# Mutating a nanobody against a RapZ C-terminal domain-containing protein

The target, a RapZ C-terminal domain-containing protein from Gammaproteobacteria: MADLADLTIDTTQLTSQQLKSQFVDRVLDHGSRNINLLFRSFGFKYGVPVDADFVFDLRCLPNPHWDQTLRNLSGLDQPVQDYLHSQPMVNDMFDDITRMLARWVPRFEANSRVYMTVAIGCTGGQHRSVYMPQRLAEQLSHDYDNVLVRHRELNRR

The starting nanobody: QVQLVESGGGLVQAGGSLKVSCAASGRRFSKYSVAWFRQAPGKEREFVSGIGILGMTYYADSVKGRFTISRDNTKNTVSLQMDSLKPEDTAVYYCAAGRYDIGGYSNEEKYDYWGQGTQVTVSS

Computed backbone of the complex, before any changes:
Amino acid sequence: MADLADLTIDTTQLTSQQLKSQFVDRVLDHGSRNINLLFRSFGFKYGVPVDADFVFDLRCLPNPHWDQTLRNLSGLDQPVQDYLHSQPMVNDMFDDITRMLARWVPRFEANSRVYMTVAIGCTGGQHRSVYMPQRLAEQLSHDYDNVLVRHRELNRR
Amino acid sequence: QVQLVESGGGLVQAGGSLKVSCAASGRRFSKYSVAWFRQAPGKEREFVSGIGILGMTYYADSVKGRFTISRDNTKNTVSLQMDSLKPEDTAVYYCAAGRYDIGGYSNEEKYDYWGQGTQVTVSS
């Protein structure tokens, strides 16, 4: 197979040490065992992302919006996270998503997948759908080196 | 596997500042969430502050706005900058590391590794 065609190094301006370092970095990048995981939060009222590999709907979970002390906070704020963590249904869904990803992400990785996007939504994209991907990303960072979180709706308010 | 050593404790006057640090050894300290707990004489150990793998920070209400936690993964350290210190902040401060999720940051049972503690004394 022509995997050597995937790596090109310009050696005209490099010392021997720089060349070795650049080659090692490129080989490690191409041979990385860790997939790039992107967790994205969204609000259903602003549309479902069409480019996600997995989409989870959290609208059935307890909604912090009905608590006046939490309404104007987000899933990044400690009081909202504490409320959601106390809810058995929230913890059950976290466990289910974690188990699903633990089973299937390695299979995509073995099938040469380099990037995967997990989209997690609730109605407005401020509370449940911010908390869950943040929590999932922290958990998966124990085992994966390249985990990112993007919160689509936080900047809208 | 992960060994934790606290430093930076000492005696400081009320209103002063002090920085405590936690140094870790092992493969990747960056793969653990880290928290500070404290125990004053005659009291139960309590959560002070925590920082997750991705950098989210958490604070007990009693220290919010006065304490700042940070981590430096290149130095394998976590630090707690303590400003506007009060006599009630006097305690032994413990560094702890574990694989906790965000919702469990204040639960001591989530932390597998603990340092020996460093004494912070705030005089009036």
């Amino acid at each position: 197979m022509a995997d050597l065609a995937d790596l090109t190094i310009d050696t005209t301006q490099l010392t021997s040490q720089q060349l070795k370092s650049q080659f090692v970095d490129r080989v490690l990048d191409h041979g990385s065992r860790n997939i790039n995981l992107l967790f994205r939060s969204f609000g259903f009222k602003y549309g479902v992302p069409v480019d996600a590999d997995f989409v989870f709907d959290l609208r059935c979970l307890p909604n912090p919006h009905w608590d006046q002390t939490l309404r104007n906070l987000s899933g990044l704020d400690q009081p909202v996270q504490d409320y959601l963590h106390s809810q058995p249904m929230v913890n059950d869904m976290f466990d289910d998503i974690t188990r699903m990803l633990a089973r299937w992400v390695p299979r995509f990785e073995a099938n040469s997948r380099v990037y995967m996007t997990v989209a997690i939504g609730c109605t407005g994209g401020q509370h449940r759908s911010v908390y869950m991907p943040q929590r999932l990303a922290e958990q998966l960072s124990h085992d994966y080196d390249n985990v990112l979180v993007r919160h689509r709706e936080l900047n809208r308010r | 596997q992960v060994q934790l050593v606290e430093s930076g404790g000492g005696l400081v006057q009320a209103g002063g500042s002090l920085k405590v640090s936690c140094a870790a050894s092992g493969r990747r300290f960056s793969k653990y969430s880290v928290a500070w707990f404290r125990q004053a004489p005659g009291k139960e150990r309590e959560f002070v502050s925590g920082i997750g793998i991705l950098g989210m920070t958490y604070y007990a209400d009693s220290v919010k706005g006065r304490f700042t936690i940070s981590r430096d993964n290149t130095k394998n350290t976590v630090s707690l900058q303590m400003d506007s210190l009060k006599p009630e902040d006097t305690a032994v401060y413990y560094c702890a590391a574990g694989r906790y999720d965000i919702g469990g940051y204040s639960n001591e049972e989530k932390y597998d590794y603990w340092g020996q503690g460093t004494q912070v004394t705030v005089s009036s």

The site spans two helical stretches of the target, Q78 to H85 and Y131 to D143, and continues into a loop at Y144 and D145. All three of the nanobody's binding loops, CDR1, CDR2 and CDR3, reach it. Nothing here is measured: every structure and every effect on binding is a computed prediction.

Each mutant is made from the best design so far and compared with it. Mutations are always in the binder, and the partners they contact are always in the target.

## Y58F

Problem: In CDR2, Y58 rests against target Q78 and hydrogen-bonds to Q81. What happens without its hydroxyl?

Solution: The mutation is predicted to be harmless but no help, so the starting design stays. F58 still meets Q78, the Q81 bond goes, and binder R99 gains a bond to the backbone of target H142. The hydroxyl appears dispensable.

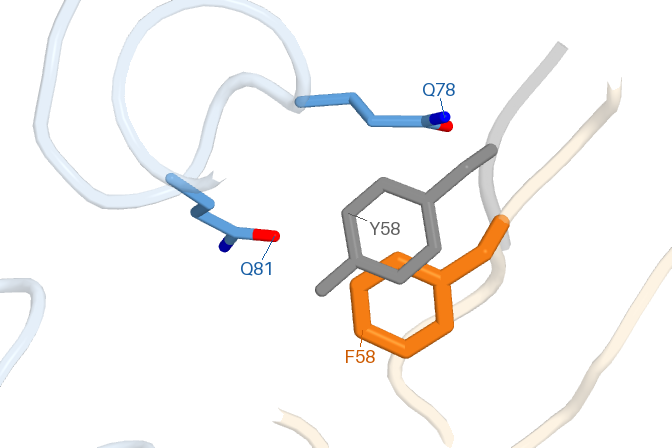
Y58F beside target Q78 and Q81, with the old side chain gray, the new one orange and target residues blue. In every panel, a dashed line is a polar contact in that particular model; some don't hold up in repeat predictions, and the text doesn't count them.

## M56S/Y58H

Problem: M56 in CDR2 lies against target L76 and Q134, while Y58 meets Q78 and Q81. How do two smaller, polar residues fare?

Solution: The mutant is predicted to bind better and becomes the best design so far. H58 keeps both of tyrosine's contacts, and S56 trades methionine's packing for a hydrogen bond to target E138. A hydroxyl suits a carboxylate partner, which may explain the gain, though neither mutation is tested alone.

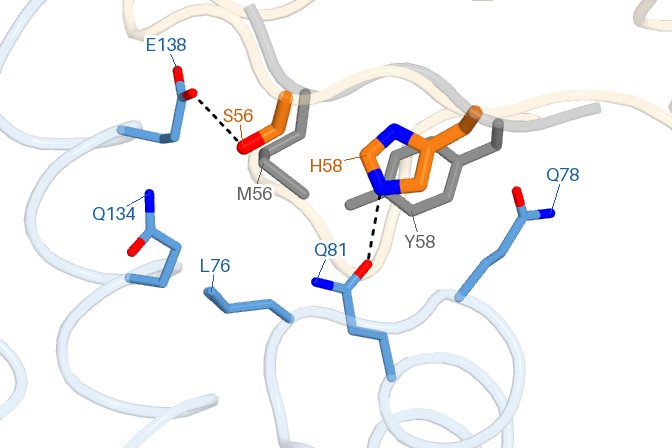
M56S/Y58H with target L76, Q78, Q81, Q134 and E138.

## G55V/G103K

Problem: G55 in CDR2 grazes target E138, and the backbone of G103 in CDR3 hydrogen-bonds to H85. What do side chains do here?

Solution: They are predicted to diminish binding greatly, and the mutant is dropped. No reliable pose emerges. Valine may strain the CDR2 turn, or lysine may be crowded and repelled near target R135.

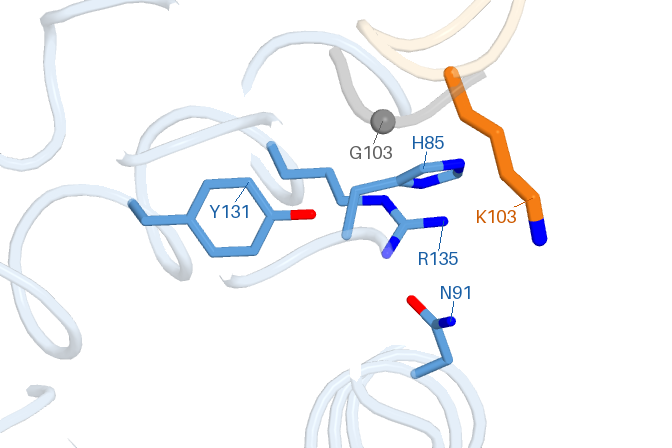
G103K with target H85, N91, Y131 and R135.

## R99V

Problem: R99 in CDR3 leans on target H142 and forms a salt bridge with D143. How does a short hydrophobic residue compare?

Solution: It comes out far behind in the prediction, so arginine stays. The binder can no longer be placed with confidence. Valine has neither the reach nor the charge to pair with D143, which probably accounts for the loss.

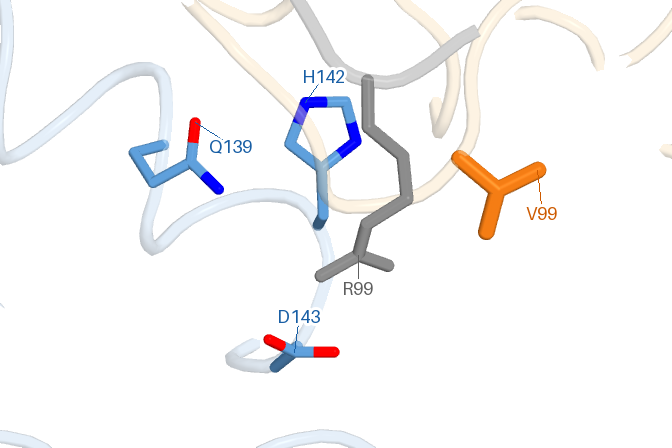
R99V laid onto the earlier design's pose, with target Q139, H142 and D143.

## G98W

Problem: G98 in CDR3 only brushes target H142. What does the largest side chain bring?

Solution: Tryptophan is predicted to be very harmful and is not kept. There is no dependable pose to inspect, but a bulky ring near the base of CDR3 may displace the loop.

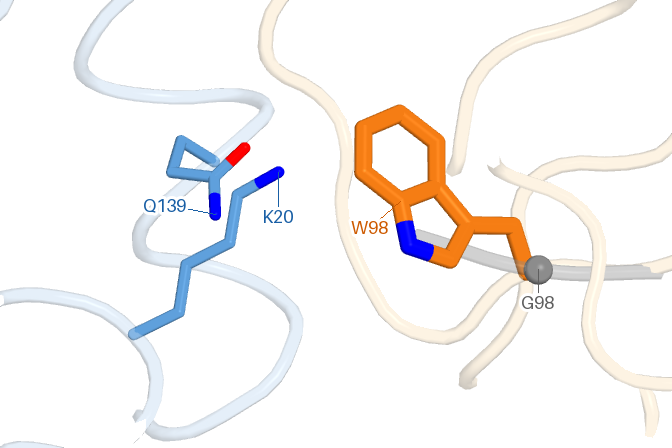
G98W laid onto the earlier design's pose, with target K20 and Q139.

## I53E/D101E

Problem: I53 in CDR2 sits against target S141 and H142, its backbone bonded to E138. D101 in CDR3 touches target F94 and forms a salt bridge with R135. What if both become glutamate?

Solution: The mutant is predicted to bind far worse and is set aside. Its placement is uncertain. E53 would replace hydrophobic packing with a negative charge near target E138, while the longer E101 might misalign the salt bridge. Either could be responsible.

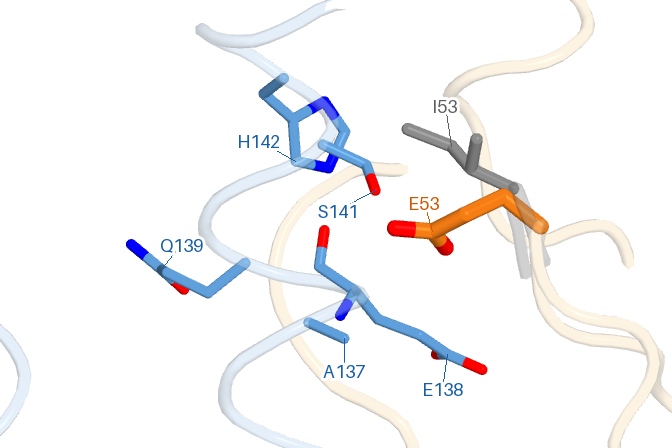
I53E with target A137, E138, Q139, S141 and H142.

## G98P/I102V

Problem: In CDR3, G98 skims target H142, and I102 nestles among Q81, Q134, R135 and E138. What follows from stiffening one position and trimming the other?

Solution: Predicted binding falls steeply, and neither mutation is kept. No convincing pose is found. Proline may distort the loop, which would fit a need for glycine suggested by G98W, but valine may also leave a gap.

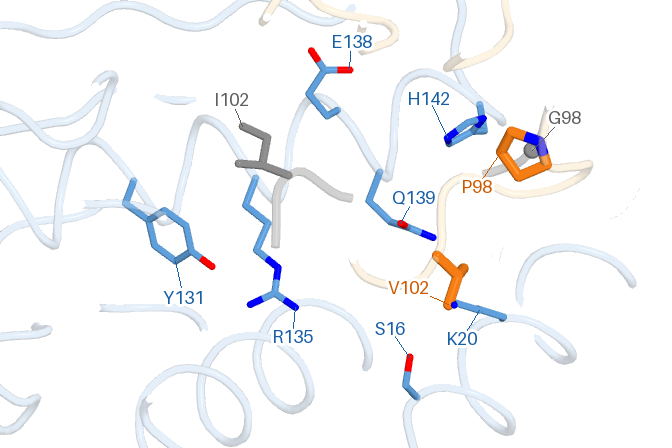
G98P/I102V laid onto the earlier design's pose, with target S16, K20, Y131, R135, E138, Q139 and H142.

## K31H/G104S

Problem: K31 in CDR1 hydrogen-bonds to the backbones of target S141 and Y144, pairs with D145, and meets H142 through packing and a backbone bond. G104 in CDR3 grazes target H85. How do histidine and serine perform?

Solution: In the prediction, the mutant scores far below the best design so far, which stands. The binder docks differently, with H31 at target L76 and D77, and S104 bonded to the backbone of D145. Histidine probably cannot reproduce the network around lysine's charged tip, though serine may contribute too.

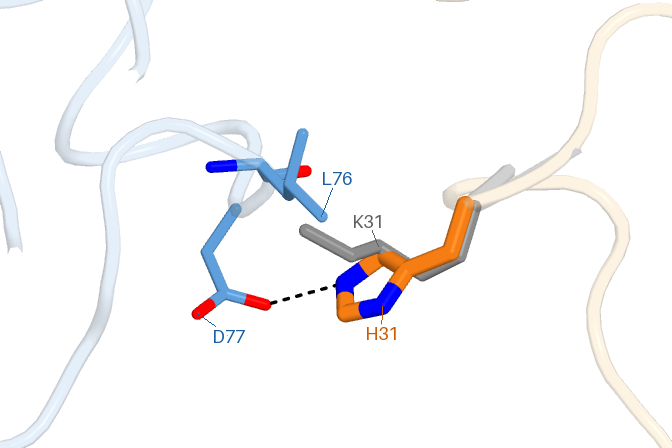
K31H with target L76 and D77, the old binder laid onto the new pose.

## T57D/R99E

Problem: T57 in CDR2 lightly touches target Q78, and R99 engages H142 and D143. What is the effect of making both acidic?

Solution: The pair is predicted to diminish binding sharply and is discarded. In a different pose, the D57 backbone bonds to target H142, and E99 has no lasting partner. Repulsion from D143 is a plausible cause, consistent with R99V.

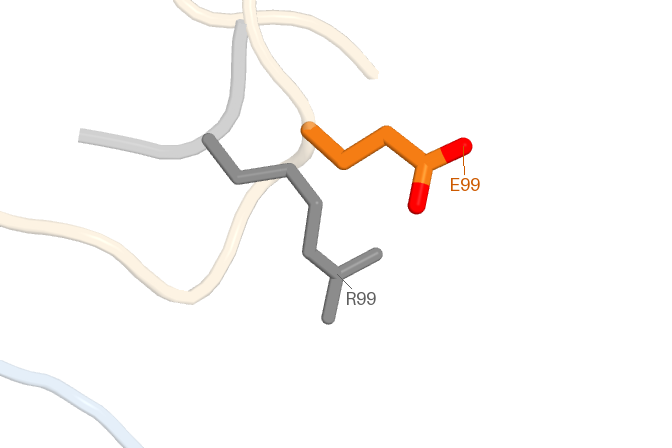
R99E, the old binder laid onto the new pose, with no target residue near enough to draw.

## G52N

Problem: G52 in CDR2 makes only faint contact with target E138. What does an amide side chain change?

Solution: The mutant is predicted to bind worse, so glycine stays. N52 touches and hydrogen-bonds to E138, and the backbone of binder I102 gains a bond to it too. However, binder I53 and L54 lose their backbone bonds to that glutamate, and the original arrangement seems the more valuable.

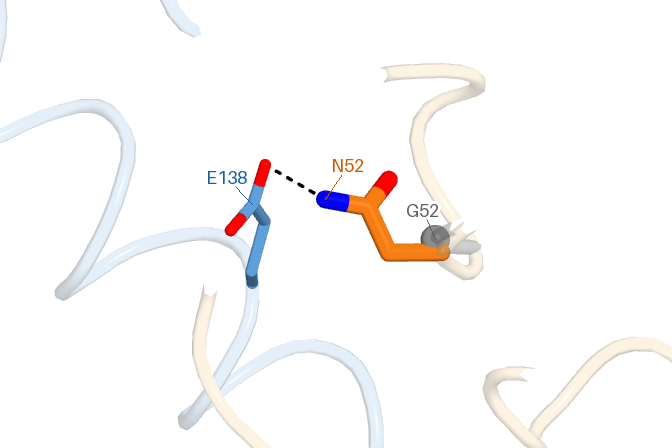
G52N with target E138, the old binder laid onto the new pose.

## S30N

Problem: S30 in CDR1 has no consistent contact with the target. Does asparagine make a difference?

Solution: It is predicted to boost binding and joins the best design so far. N30 has no regular partner either. Elsewhere, binder I53 takes over from L54 in packing against target E138, the Y100 backbone bonds to target Q139, and D101 bonds to target H85. The benefit may be indirect, through how the loops settle.

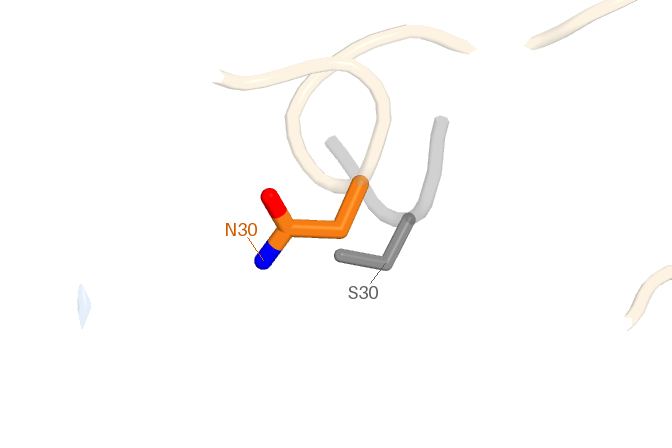
S30N, with no target residue near enough to draw.

## S33G/E109G

Problem: S33 in CDR1 just reaches target E138, and E109 in CDR3 has no stable partner. What if both become glycine?

Solution: The mutant comes out ahead in the prediction, and both mutations are carried forward. Neither glycine holds the target. Binder R99 gains a hydrogen bond to target H142, while D101 loses its bond to H85, and I102 loses a backbone bond to Y131 and packing against E138. These contacts do not readily explain the gain.

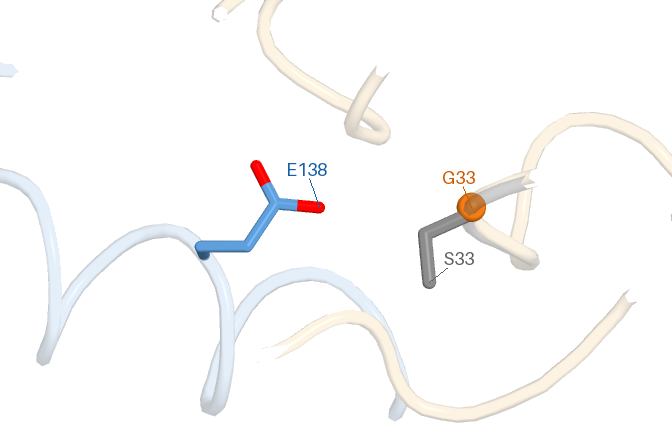
S33G with target E138.

## I53Y/G104L

Problem: I53 now fits against target E138, S141 and H142, with a backbone bond to E138, while G104 brushes H85. How do larger residues fare?

Solution: They are predicted to be very harmful and are left behind. The pose shifts: Y53 scarcely reaches S141, L104 finds no steady partner, and binder K31 loses its backbone bond to target H142. Extra bulk at either position may push the surfaces out of register.

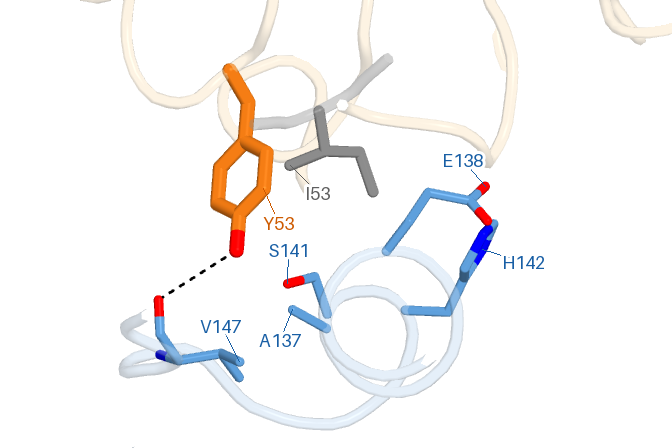
I53Y with target A137, E138, S141, H142 and V147.

## R28K

Problem: R28 in CDR1 now forms a salt bridge with target D145. What happens with a different positive residue?

Solution: Predicted binding is about unchanged, and arginine stays. K28 makes no persistent contact, so this bridge seems optional, perhaps because binder K31 already pairs with D145.

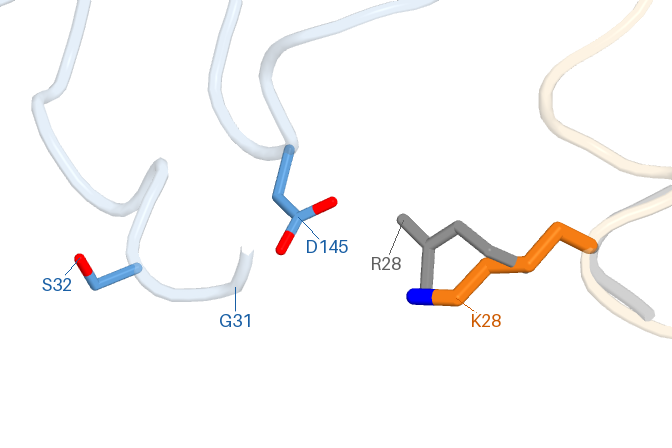
R28K with target G31, S32 and D145.

## Y32S/G103Y

Problem: Y32 in CDR1 lies against target H142, and the G103 backbone bonds to H85. What comes of removing a ring from one loop and adding one to another?

Solution: The mutant is predicted to bind far worse and is not adopted. Y103 contacts target H85, N91 and R135, but the backbone bond to H85 is gone. Binder S32 leaves target H142, and R99 loses its hydrogen bond there, although the Y100 backbone gains one. The new contacts apparently do not repay the losses.

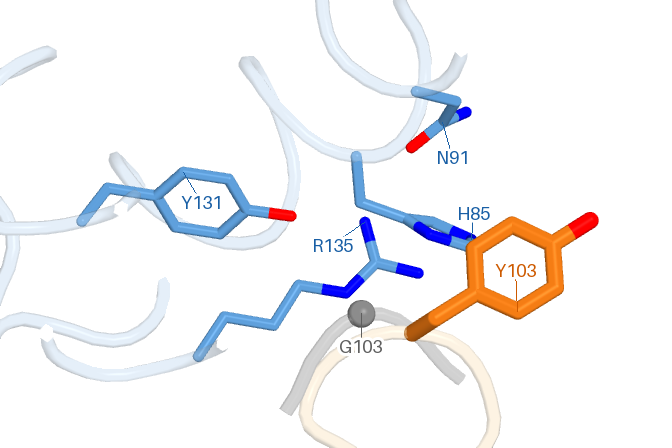
G103Y with target H85, N91, Y131 and R135.

## K31T/Y100R

Problem: K31 engages target S141, H142, Y144 and D145. Y100 in CDR3 rests on target E138, its backbone bonded to Q139. What if the positive charge moves from position 31 to 100?

Solution: The mutant comes out far behind in the prediction and is dropped. It yields no trustworthy pose. Threonine is probably too short to replace lysine, and it is uncharged, though R100 may share the blame.

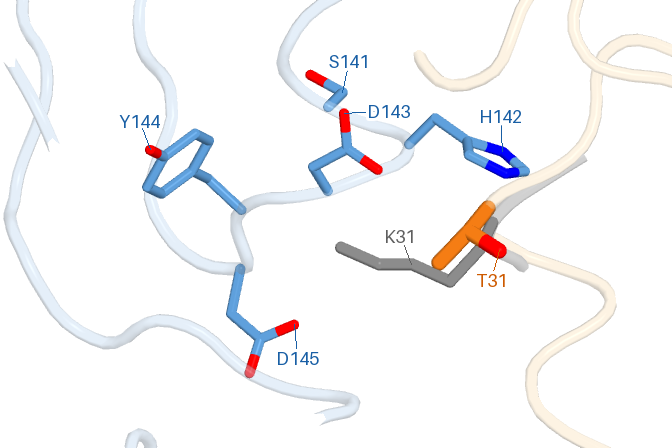
K31T laid onto the earlier design's pose, with target S141, H142, D143, Y144 and D145.

## Y32A/G103N

Problem: Y32 still meets target H142, and G103 still bonds to H85. How do alanine and asparagine do in their places?

Solution: They are predicted to diminish binding greatly, and the best design so far stands. N103 keeps the H85 bond and adds hydrogen bonds to target Y131, R135 and the Q81 backbone. Yet A32 hardly reaches H142, and binder R99 again loses its hydrogen bond there. A weaker hold on H142 could explain both Y32 mutants, but both also replace G103, so the causes cannot be separated.

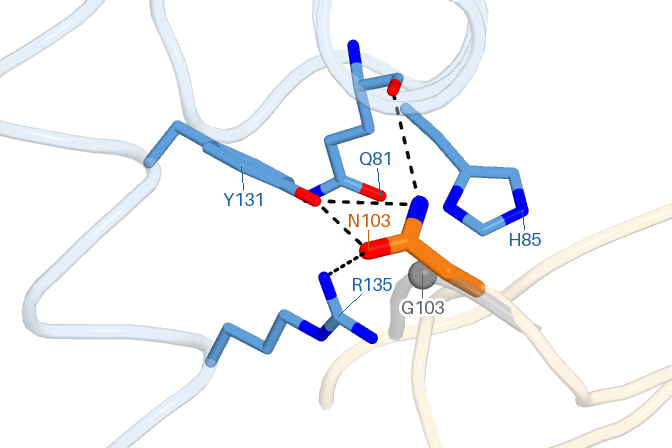
G103N with target Q81, H85, Y131 and R135.

## H58T/Y59Q

Problem: In CDR2, H58 touches target Q78 and bonds to Q81, while the Y59 backbone bonds to Q78. What happens without these two rings?

Solution: The mutant comes out about level in the prediction and is not carried forward. Both Q78 contacts survive and the Q81 bond goes, while binder I102 regains its backbone bond to target Y131 and its packing against E138. As with Y58F, this edge appears tolerant, and a backbone bond need not depend on a particular side chain.

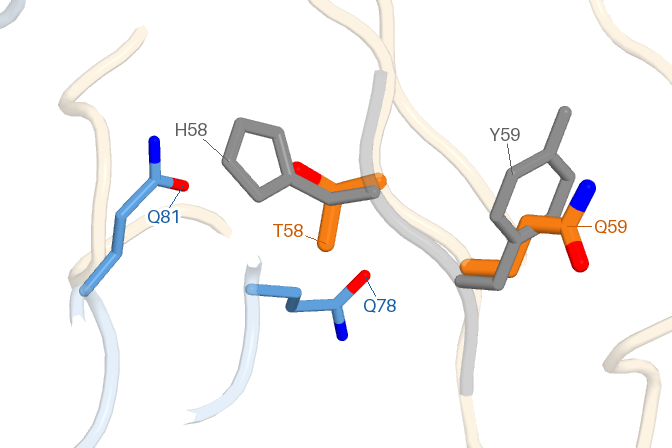
H58T/Y59Q with target Q78 and Q81.

## S30N/S33G/M56S/Y58H/E109G

The best design overall carries these five mutations. It is predicted to bind far better than the starting nanobody, and its interface is modelled with confidence.

Its sequence: QVQLVESGGGLVQAGGSLKVSCAASGRRFNKYGVAWFRQAPGKEREFVSGIGILGSTHYADSVKGRFTISRDNTKNTVSLQMDSLKPEDTAVYYCAAGRYDIGGYSNEGKYDYWGQGTQVTVSS

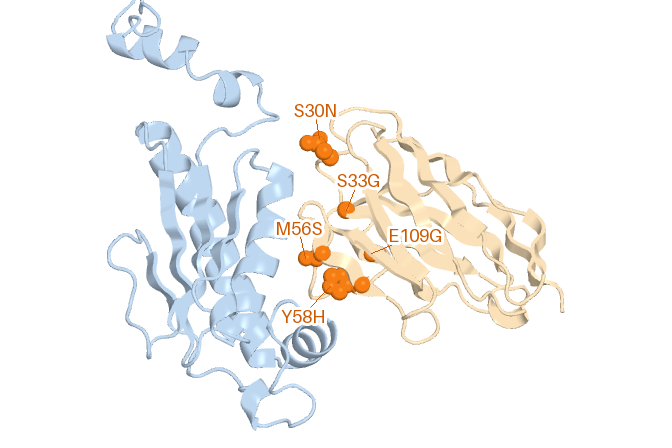
The final complex, with the target pale blue, the binder pale orange and the side chains that differ from the start as orange spheres.

## What this target wants

The predictions favor long, positive side chains facing the target's acidic D143 and D145. The clearest case is binder R99, whose replacement by valine alone is very costly. Binder K31 seems similarly important, although it is only changed alongside other residues. Between them, binder Y32 and I53 supply aromatic and aliphatic surfaces for target H142.

Target E138 appears best served by the backbone of binder I53 and L54, with glycine at 52 leaving room. In CDR3, the favored design offers acidic D101 to target R135, hydrophobic I102 to Y131, Q134 and R135, the G103 backbone to H85, and Y105 as a hydrogen-bond partner for Q78 and D82. None of those four is tested alone.

The predicted gains come from small or polar residues around this core: asparagine at binder position 30, glycines at 33 and 109 together, and serine at 56 with histidine at 58. Positions 28, 58 and 59 tolerate the changes tried.

The predictions argue against removing the positive charges at 31 and 99, or putting asparagine at 52 or bulk at 98. Paired mutations also suggest caution about charge or bulk at 53, losing the ring at 32, and replacing the glycines at 55, 103 and 104. Overall, they favor preserving the core's fit over adding contacts that disturb it.